The target was an SMI1/KNR4 family protein from Vibrionaceae.

Target sequence: MLDKDQILLQLFYREIKETSIIDKSALDGGEFVDNEYKKWLATKREFQLPEIYDAHWIKSCTAGYITELIFTKNGSLTEFTLFDRLKTVGHWVLDDGLLYVSIFKGENQYDFVIVANSSVNIHSAIEYKNDELHSYLKLAQTRV

Starting minibinder: SEKEKEAQQIAIELEELMQDIQVMIKNIEKAEEKGTPDTKKRVKHLKEKLQELLQEIVKKIEQQ

The predicted pose of the binder on its target:
Amino acid sequence: MLDKDQILLQLFYREIKETSIIDKSALDGGEFVDNEYKKWLATKREFQLPEIYDAHWIKSCTAGYITELIFTKNGSLTEFTLFDRLKTVGHWVLDDGLLYVSIFKGENQYDFVIVANSSVNIHSAIEYKNDELHSYLKLAQTRV
Amino acid sequence: SEKEKEAQQIAIELEELMQDIQVMIKNIEKAEEKGTPDTKKRVKHLKEKLQELLQEIVKKIEQQ
């Protein structure tokens, strides 16, 4: 289970230091004070609750799959594919400025934590499939 | 100057975000090639929303 600092550190490594995602098992537990990390962190912000359900969301992974996400106030969400309009359901929680998402598709569970960009509503997350590292996501938060 | 360095760094970050949006648009266009007429309508709408976001970034870059 990653805490907020570990979530941010993992995302930092993927976006700045590495071309691939570093698994949670390879993350150090020590304090991280690198100036490069602090500069990267300053480009991030915390989500506020209303902006989550008042927007249309476009989810993209590095493999090129595009889906739409709809968040509802009650903590549920729906994901739609573009091709055949397949619908999957999930849950979300806003906690300490991070947006936690779980999506259930058949026997599989997908989990990711969305970290907000401060300058533009293009956000990012690292996705796990059944607790295994799966993909790096970009998410556009667009107006309705 | 220090302000010039900060503005250049912000512009670099904004250009990277523009690339992220352009990649999303490219992938949406690939989905359109495989889709039904309903998919094409949704793709057009999503592209319009991403184009709006792209225009916001261009405006921010011009202010640097």
């Amino acid at each position: 289970m990653l805490d907020k600092d570990q979530i941010l550190l993992q995302l930092f490594y993927r976006e700045i230091k590495e071309t691939s995602i570093i698994d949670k098992s390879a993350l150090d537990g020590g304090e991280f004070v690198d100036n490069e990390y602090k500069k990267w962190l300053a480009t991030k912000r915390e989500f506020q609750l209303p902006e989550i359900y008042d927007a249309h969301w476009i989810k993209s992974c590095t493999a090129g799959y595009i889906t739409e996400l709809i968040f509802t106030k009650n903590g549920s969400l729906t994901e739609f594919t573009l091709f055949d309009r397949l619908k999957t359901v999930g849950h979300w929680v806003l906690d300490d400025g991070l947006l936690y998402v779980s999506i259930f598709k058949g026997e599989n569970q997908y989990d990711f934590v969305i970290v907000a960009n401060s300058s533009v509503n293009i956000h990012s997350a690292i996705e796990y499939k059944n607790d295994e590292l799966h993909s790096y996501l970009k998410l556009a938060q667009t107006r309705v | 100057s220090e302000k010039e360095k900060e503005a250049q760094q912000i512009a670099i970050e904004l250009e990277e975000l523009m690339q992220d949006i352009q990649v999303m648009i490219k992938n949406i266009e690939k989905a359109e090639e495989k889709g039904t007429p309903d998919t094409k309508k949704r793709v057009k709408h999503l592209k319009e929303k991403l184009q709006e976001l792209l225009q916001e970034i261009v405006k921010k870059i011009e202010q640097q």

Nothing was measured in the lab; every structure and outcome here was computed.

## Design 1: Ala31 and Leu46

The bottom line on aspartate in place of the binder's Ala31, with alanine in place of Leu46, was far poorer predicted binding than for the starting design, the initial reference. Ala31, on the first helix, had rested against target Leu82, and Leu46, on the second, against target Ile58, Glu68 and Leu82. The variant could not be placed reliably. A charge beside a hydrophobic residue and the loss of a large nonpolar side chain were both plausible causes.

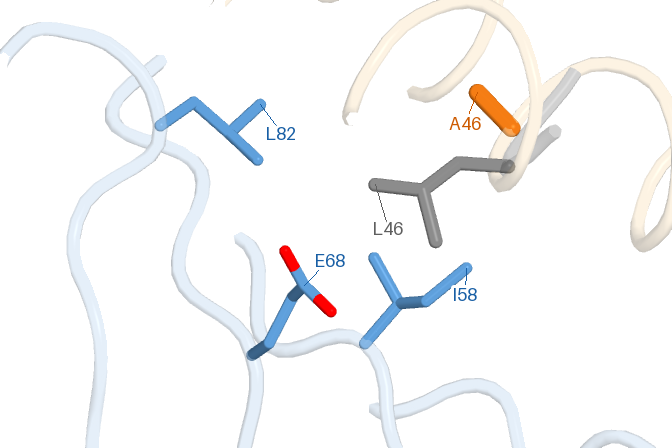
Alanine (orange) in place of binder Leu46 (gray), overlaid on the earlier pose, with target Ile58, Glu68 and Leu82 in blue. Each close-up shows one of several predicted models, with close polar atoms joined by dashes; the text follows the consensus of the predictions, so the two can differ.

## Design 2: Arg42 and Lys49

Compared with the reference, the binder carrying tryptophan in place of Arg42 and glutamine in place of Lys49 showed a large loss of predicted affinity. Arg42 had formed a salt bridge with target Glu68, while Lys49 had leaned on target Thr142 and hydrogen-bonded to the backbone of target Arg143. The second helix lost both positive charges at once, and no dependable pose emerged, so neither substitution could be singled out.

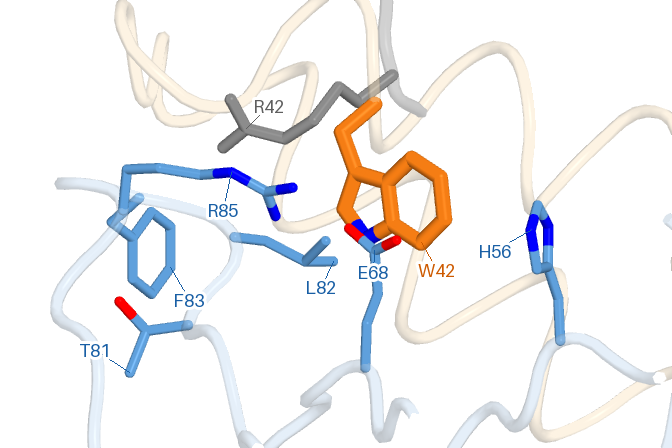
Tryptophan in place of binder Arg42, overlaid on the earlier pose near target Glu68, Leu82, Phe83 and Arg85.

## Design 3: Asn27

Phenylalanine in place of the binder's Asn27 seemed to leave predicted affinity intact. The ring lay against target Gly64 and Ile66, as the amide had. Binder Met24 picked up target Ile66 while binder Ile28 let go of it, and binder Thr39 settled against target Phe83. The added hydrophobic surface apparently redistributed packing without much net benefit, and it was not adopted.

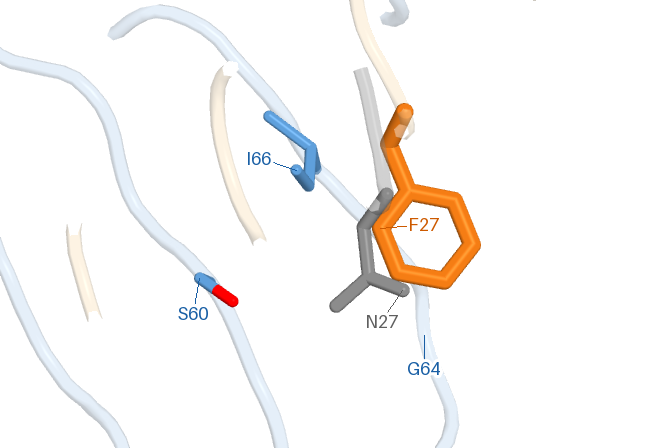
Phenylalanine in place of binder Asn27, with target Ser60, Gly64 and Ile66.

## Design 4: Glu13 and Arg42

Against the reference, the binder with asparagine in place of Glu13 and tryptophan in place of Arg42 likely lost on predicted binding, and by a wide margin. Glu13 had only grazed target Thr43, whereas Arg42 had paired with target Glu68 and lain against target Arg85. The new complex was too uncertain to interpret. Suspicion fell on the bulky tryptophan, shared with design 2, although it had not been tested alone.

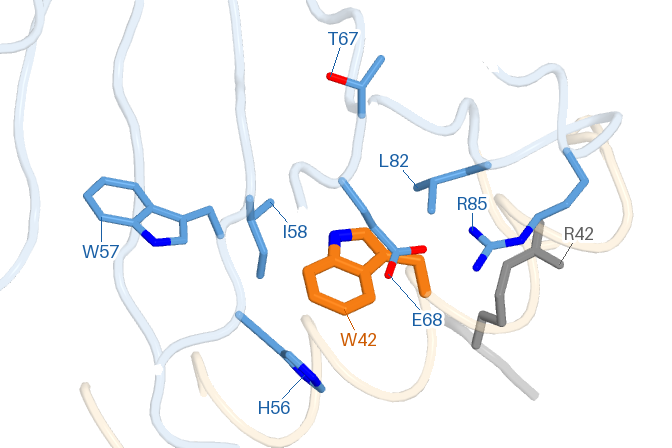
Tryptophan in place of binder Arg42, overlaid on the earlier pose near target His56, Ile58, Glu68 and Arg85.

## Design 5: Ala31

For isoleucine in place of the binder's Ala31, the verdict was much poorer predicted binding. The alanine methyl had touched target Leu82, and with isoleucine there was no convincing binding mode. Since isoleucine should suit a leucine neighbour chemically, the trouble may have been steric: this version of the binder perhaps could not adjust to a larger, branched side chain there.

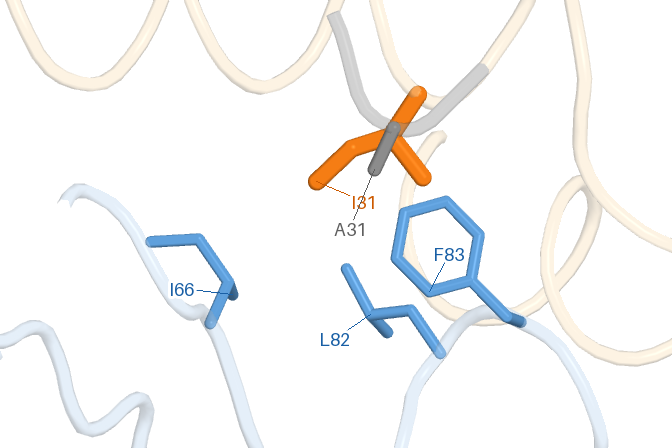
Isoleucine in place of binder Ala31, overlaid on the earlier pose beside target Ile66, Leu82 and Phe83.

## Design 6: Leu46

Relative to the reference, the binder carrying lysine in place of Leu46 showed a loss of predicted affinity. Leucine had covered target Ile58, Glu68 and Leu82; lysine found no lasting partner, and the binder docked differently. One might have expected a salt bridge to target Glu68, but the hydrophobic neighbours probably mattered more, making this an awkward place to bury a charge.

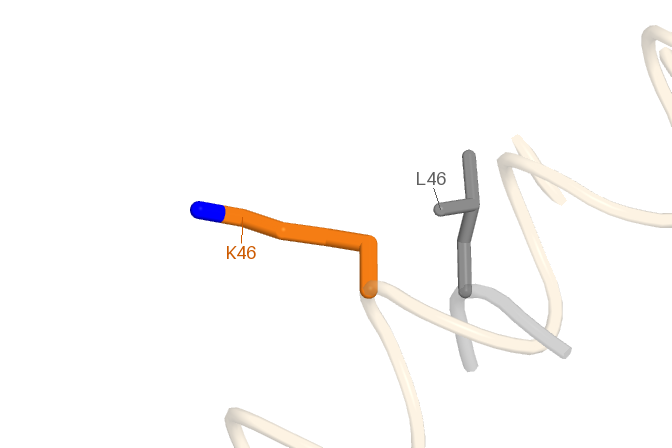
Lysine in place of binder Leu46, with the old binder overlaid on the new pose and no target residue near enough to draw.

## Design 7: Leu17 and Leu46

Isoleucine in place of the binder's Leu17, together with alanine in place of Leu46, appeared to diminish predicted affinity sharply. Ile17 kept the contacts with target Val120 and Ile122, but Ala46 scarcely reached target Ile58 and Leu82. The pose shifted, parting binder Met24 from target Lys138 and Leu139, and binder Lys34 from target Phe83. The shortened side chain at position 46 looked the likelier cause, though the pairing left that unproven.

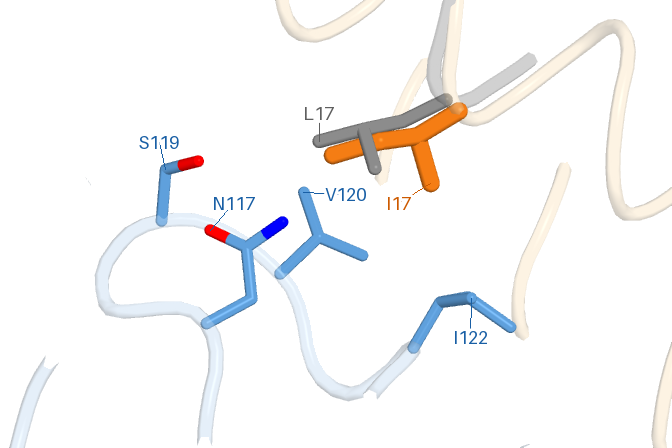
Isoleucine in place of binder Leu17, with target Asn117, Ser119, Val120 and Ile122.

## Design 8: Leu17 and Asn27

Set against the reference, the binder with glycine in place of Leu17 and phenylalanine in place of Asn27 likely won on predicted binding. Gly17 only brushed target Val120 and Ile122, where leucine had packed, and Phe27 retained target Gly64 and Ile66. Binder Glu13 now met target Thr43 and hydrogen-bonded to target Ser119, and binder Asp20 reached target Ile122, although binder Ile28 lost target Ile66.

Phe27 alone had been neutral, which pointed to the glycine or to the combination. Glycine usually destabilizes a helix, but removing the side chain may have let this stretch lie closer to the target's loop. Both substitutions went forward in the new reference.

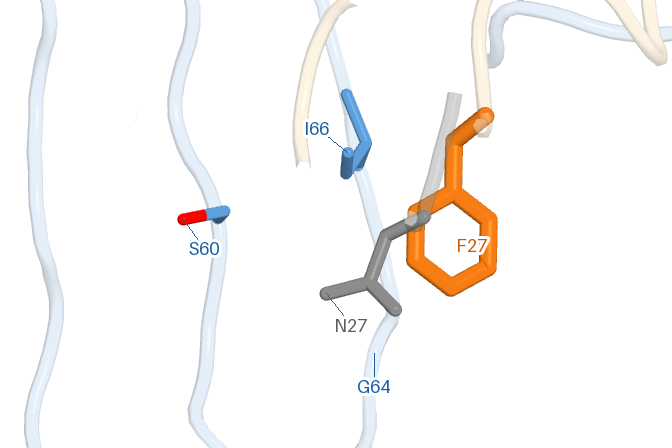
Phenylalanine in place of binder Asn27, beside target Ser60, Gly64 and Ile66.

## Design 9: Asp20 and Arg42

The upshot of phenylalanine in place of the binder's Asp20 and tryptophan in place of Arg42 was far poorer predicted binding. Asp20 had touched target Ile122 and formed a salt bridge with target Lys138, while Arg42 had paired with target Glu68. Each helix thus traded an ion pair for a large ring, and no credible pose remained. Either lost charge or added bulk could have been responsible.

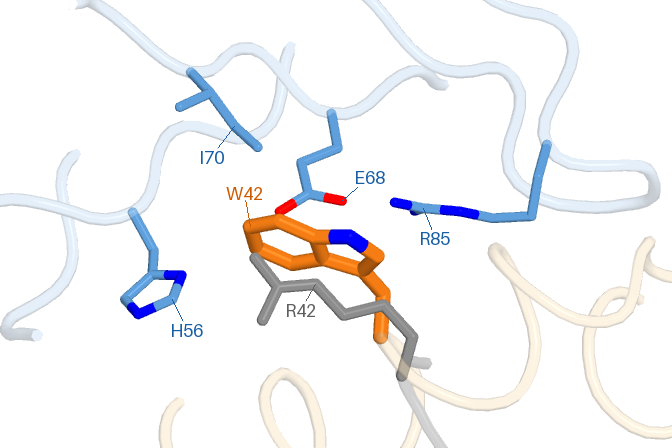
Tryptophan in place of binder Arg42, overlaid on the earlier pose near target His56, Glu68, Ile70 and Arg85.

## Design 10: Lys30

In comparison to the reference, the binder carrying valine in place of Lys30 showed a steep drop in predicted affinity. Both side chains merely skimmed target Phe83, so the contacts did not explain the result. Valine's weak preference for helices was one possibility, but only a guess.

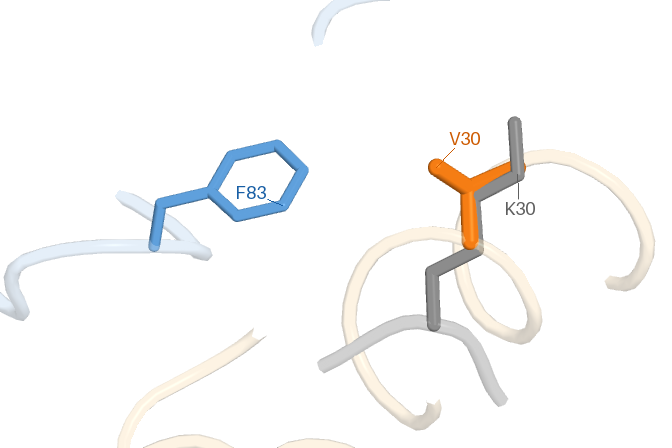
Valine in place of binder Lys30, with target Phe83.

## Design 11: Leu46

Aspartate in place of the binder's Leu46 seemed to weaken predicted affinity severely. In this reference the leucine lay on target Ile58 and Glu68, and the variant had no well-defined position on the target. A short carboxylate would presumably cover the isoleucine poorly and repel the glutamate. With both charges now having fared badly, the site appeared to need a sizeable nonpolar group.

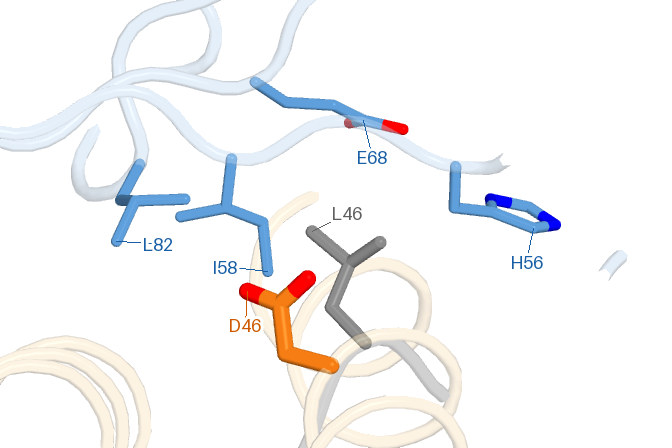
Aspartate in place of binder Leu46, overlaid on the earlier pose among target His56, Ile58, Glu68 and Leu82.

## Design 12: Ile21

Against the reference, lysine in place of the binder's Ile21 likely lost heavily on predicted binding. Ile21, on the first helix, had rested on target Ile122. The binder now docked differently, with Lys21 against target Leu82 and Phe83, salt-bridged to target Glu68 and near the like charge of target Arg85. The new ion pair apparently could not make up for abandoning the original hydrophobic contact.

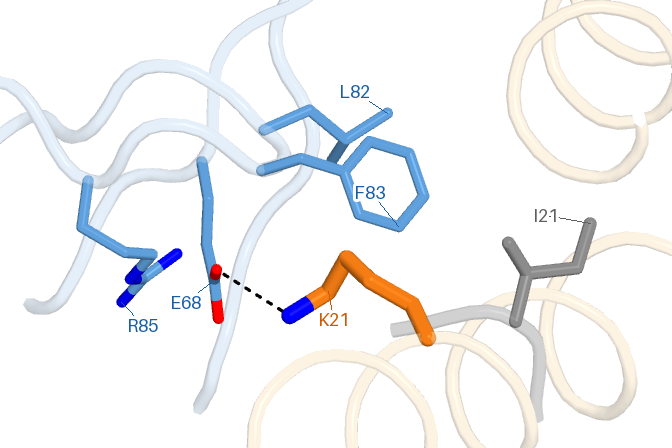
Lysine in place of binder Ile21, with the old binder overlaid on the new pose near target Glu68, Leu82, Phe83 and Arg85.

## Design 13: Met24

The bottom line on phenylalanine in place of the binder's Met24 was much weaker predicted binding. Methionine had nestled among target Ser60, Ile66, Lys138 and Ala140, all on strands, and the variant gave no trustworthy pose. A flexible, unbranched chain could probably follow that surface in a way a rigid ring could not.

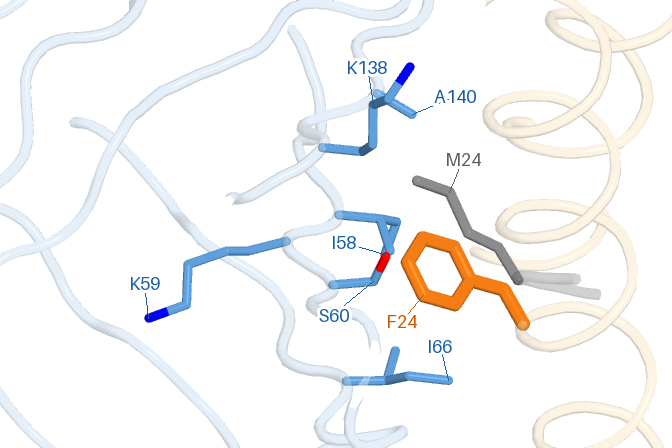
Phenylalanine in place of binder Met24, with target Ser60, Ile66, Lys138 and Ala140.

## Design 14: Val43

Compared with the reference, the binder carrying alanine in place of Val43 showed a large gain in predicted affinity. This second-helix position touched target Leu82 both before and after, and the differences lay elsewhere. Binder Ile28 regained target Ile66 and Leu82, and binder Thr39 added a hydrogen bond to the backbone of target Leu82.

Trimming the branched side chain plausibly let both helices close more snugly around that leucine. This design became the reference, carrying Gly17, Phe27 and Ala43.

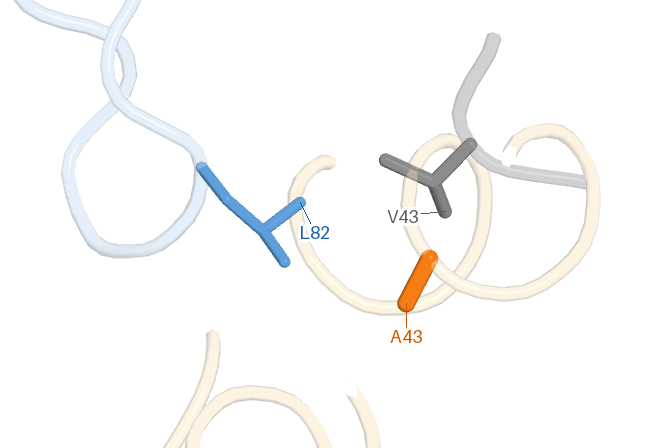
Alanine in place of binder Val43, with target Leu82.

## Design 15: Glu13 and Ala31

Glutamine in place of the binder's Glu13, with isoleucine in place of Ala31, appeared to leave predicted affinity unchanged. Gln13 kept the contacts with target Thr43 and Ser119 and added a hydrogen bond to the serine's backbone. Ile31 reached beyond target Leu82 to Ile66 and Phe83, while binder Lys34 lost target Phe83.

The isoleucine that had been so costly in design 5 was tolerated here, perhaps because the intervening substitutions had made room or steadied the pose. Neither new residue was kept.

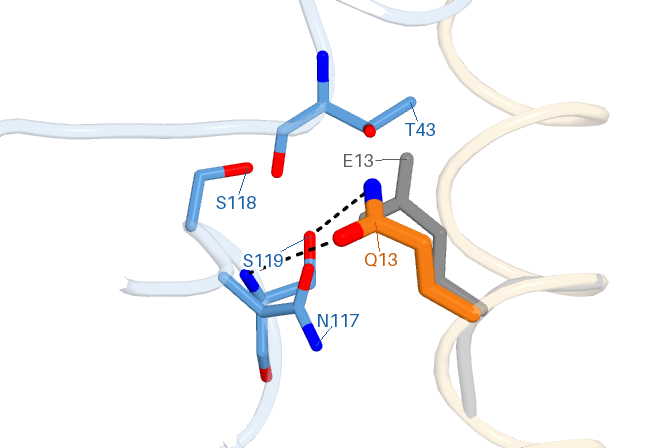
Glutamine in place of binder Glu13, with target Thr43, Asn117, Ser118 and Ser119.

## Design 16: Glu13

Against the reference, glutamine in place of the binder's Glu13, now on its own, likely tied on predicted binding. Like the acid, the amide touched target Thr43 and Ser119 and hydrogen-bonded to the serine. That suggested the negative charge was dispensable here. The reference retained Glu13.

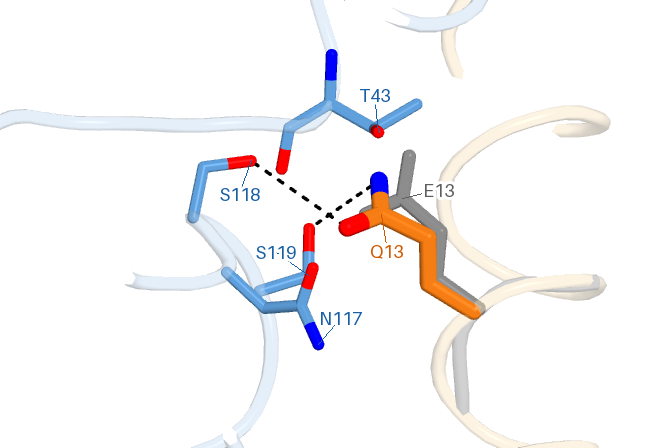
Glutamine in place of binder Glu13, near target Thr43, Ser118 and Ser119.

## Design 17: Arg42

For lysine in place of the binder's Arg42, the verdict was essentially unaffected predicted binding. Lysine still lay against target Arg85, despite their like charges, but made no salt bridge to target Glu68. That bridge therefore seemed inessential, and its loss alone was unlikely to explain the tryptophan designs. Arg42 stayed in the reference.

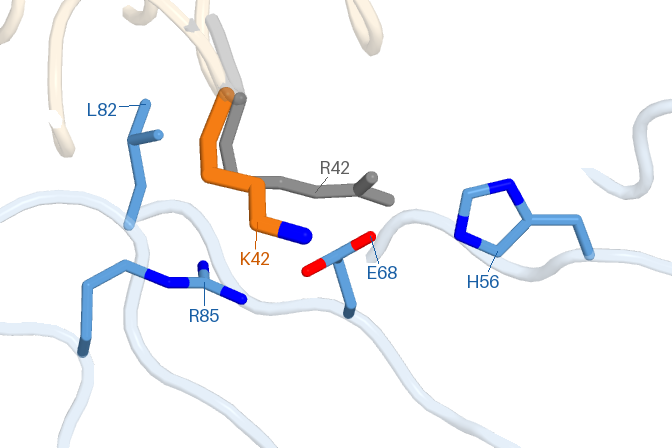
Lysine in place of binder Arg42, with target His56, Glu68, Leu82 and Arg85.

## Design 18: Met24 and Arg42

Relative to the reference, the binder carrying tryptophan in place of Met24 and tyrosine in place of Arg42 showed a large loss of predicted affinity. Trp24 hydrogen-bonded to target Ser60, kept target Lys138 and Ala140, and exchanged target Leu139 for Ile122. Tyr42 replaced the salt bridge to target Glu68 with a hydrogen bond and also touched target Leu82 and Arg85.

Binder Lys49 gained a hydrogen bond to the backbone of target Val144, but binder Asp20, Ile28 and Lys34 lost their packing against target Ile122, Leu82 and Phe83, respectively. One or both rings may have made local contacts at the expense of the wider fit.

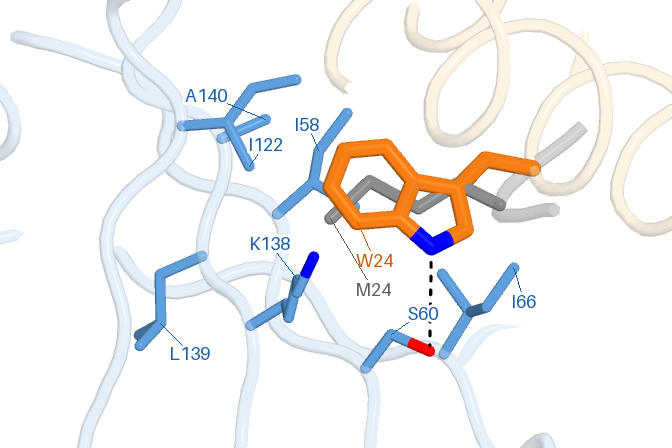
Tryptophan in place of binder Met24, among target Ser60, Ile122, Lys138, Leu139 and Ala140.

## The final design and what the predictions favored

The best binder was design 14, with glycine in place of Leu17, phenylalanine in place of Asn27 and alanine in place of Val43. Its interface was modelled with confidence, and its predicted binding was far better than at the start.

Final sequence: SEKEKEAQQIAIELEEGMQDIQVMIKFIEKAEEKGTPDTKKRAKHLKEKLQELLQEIVKKIEQQ

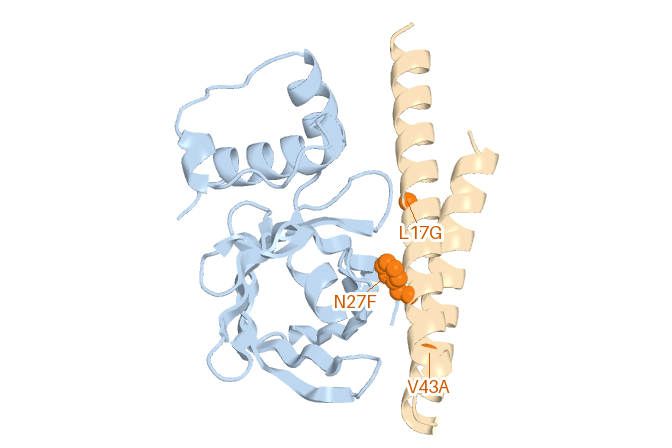
The final complex, with the target in pale blue, the binder in pale orange and the side chains that differ from the start as orange spheres.

The predictions favored a hydrophobic centre, with binder Ile21 on target Ile122, a flexible binder Met24 across target Ser60 and Lys138 to Ala140, and binder Leu46 on target Ile58 and Leu82. Smaller residues appeared to help this surface seat: alanine at binder position 43 brought binder Ile28 and Thr39 into further contact with target Leu82, and glycine at position 17 was favored at least alongside Phe27.

Around that centre, binder Asp20 paired with target Lys138 and binder Lys49 bonded to the backbone of target Arg143, though neither was tested alone. Long polar side chains suited binder positions 13 (glutamate or glutamine) and 42 (arginine or lysine).

The predictions argued against lysine at binder position 21, either charge at 46, phenylalanine at 24 and valine at 30, while bulk at 31 depended on context. Alanine at 46, tryptophan at 24 and aromatic rings at 20 or 42 appeared only in paired substitutions, all of which fared badly. Overall, this target seemed to reward a close fit of both helices more than larger side chains.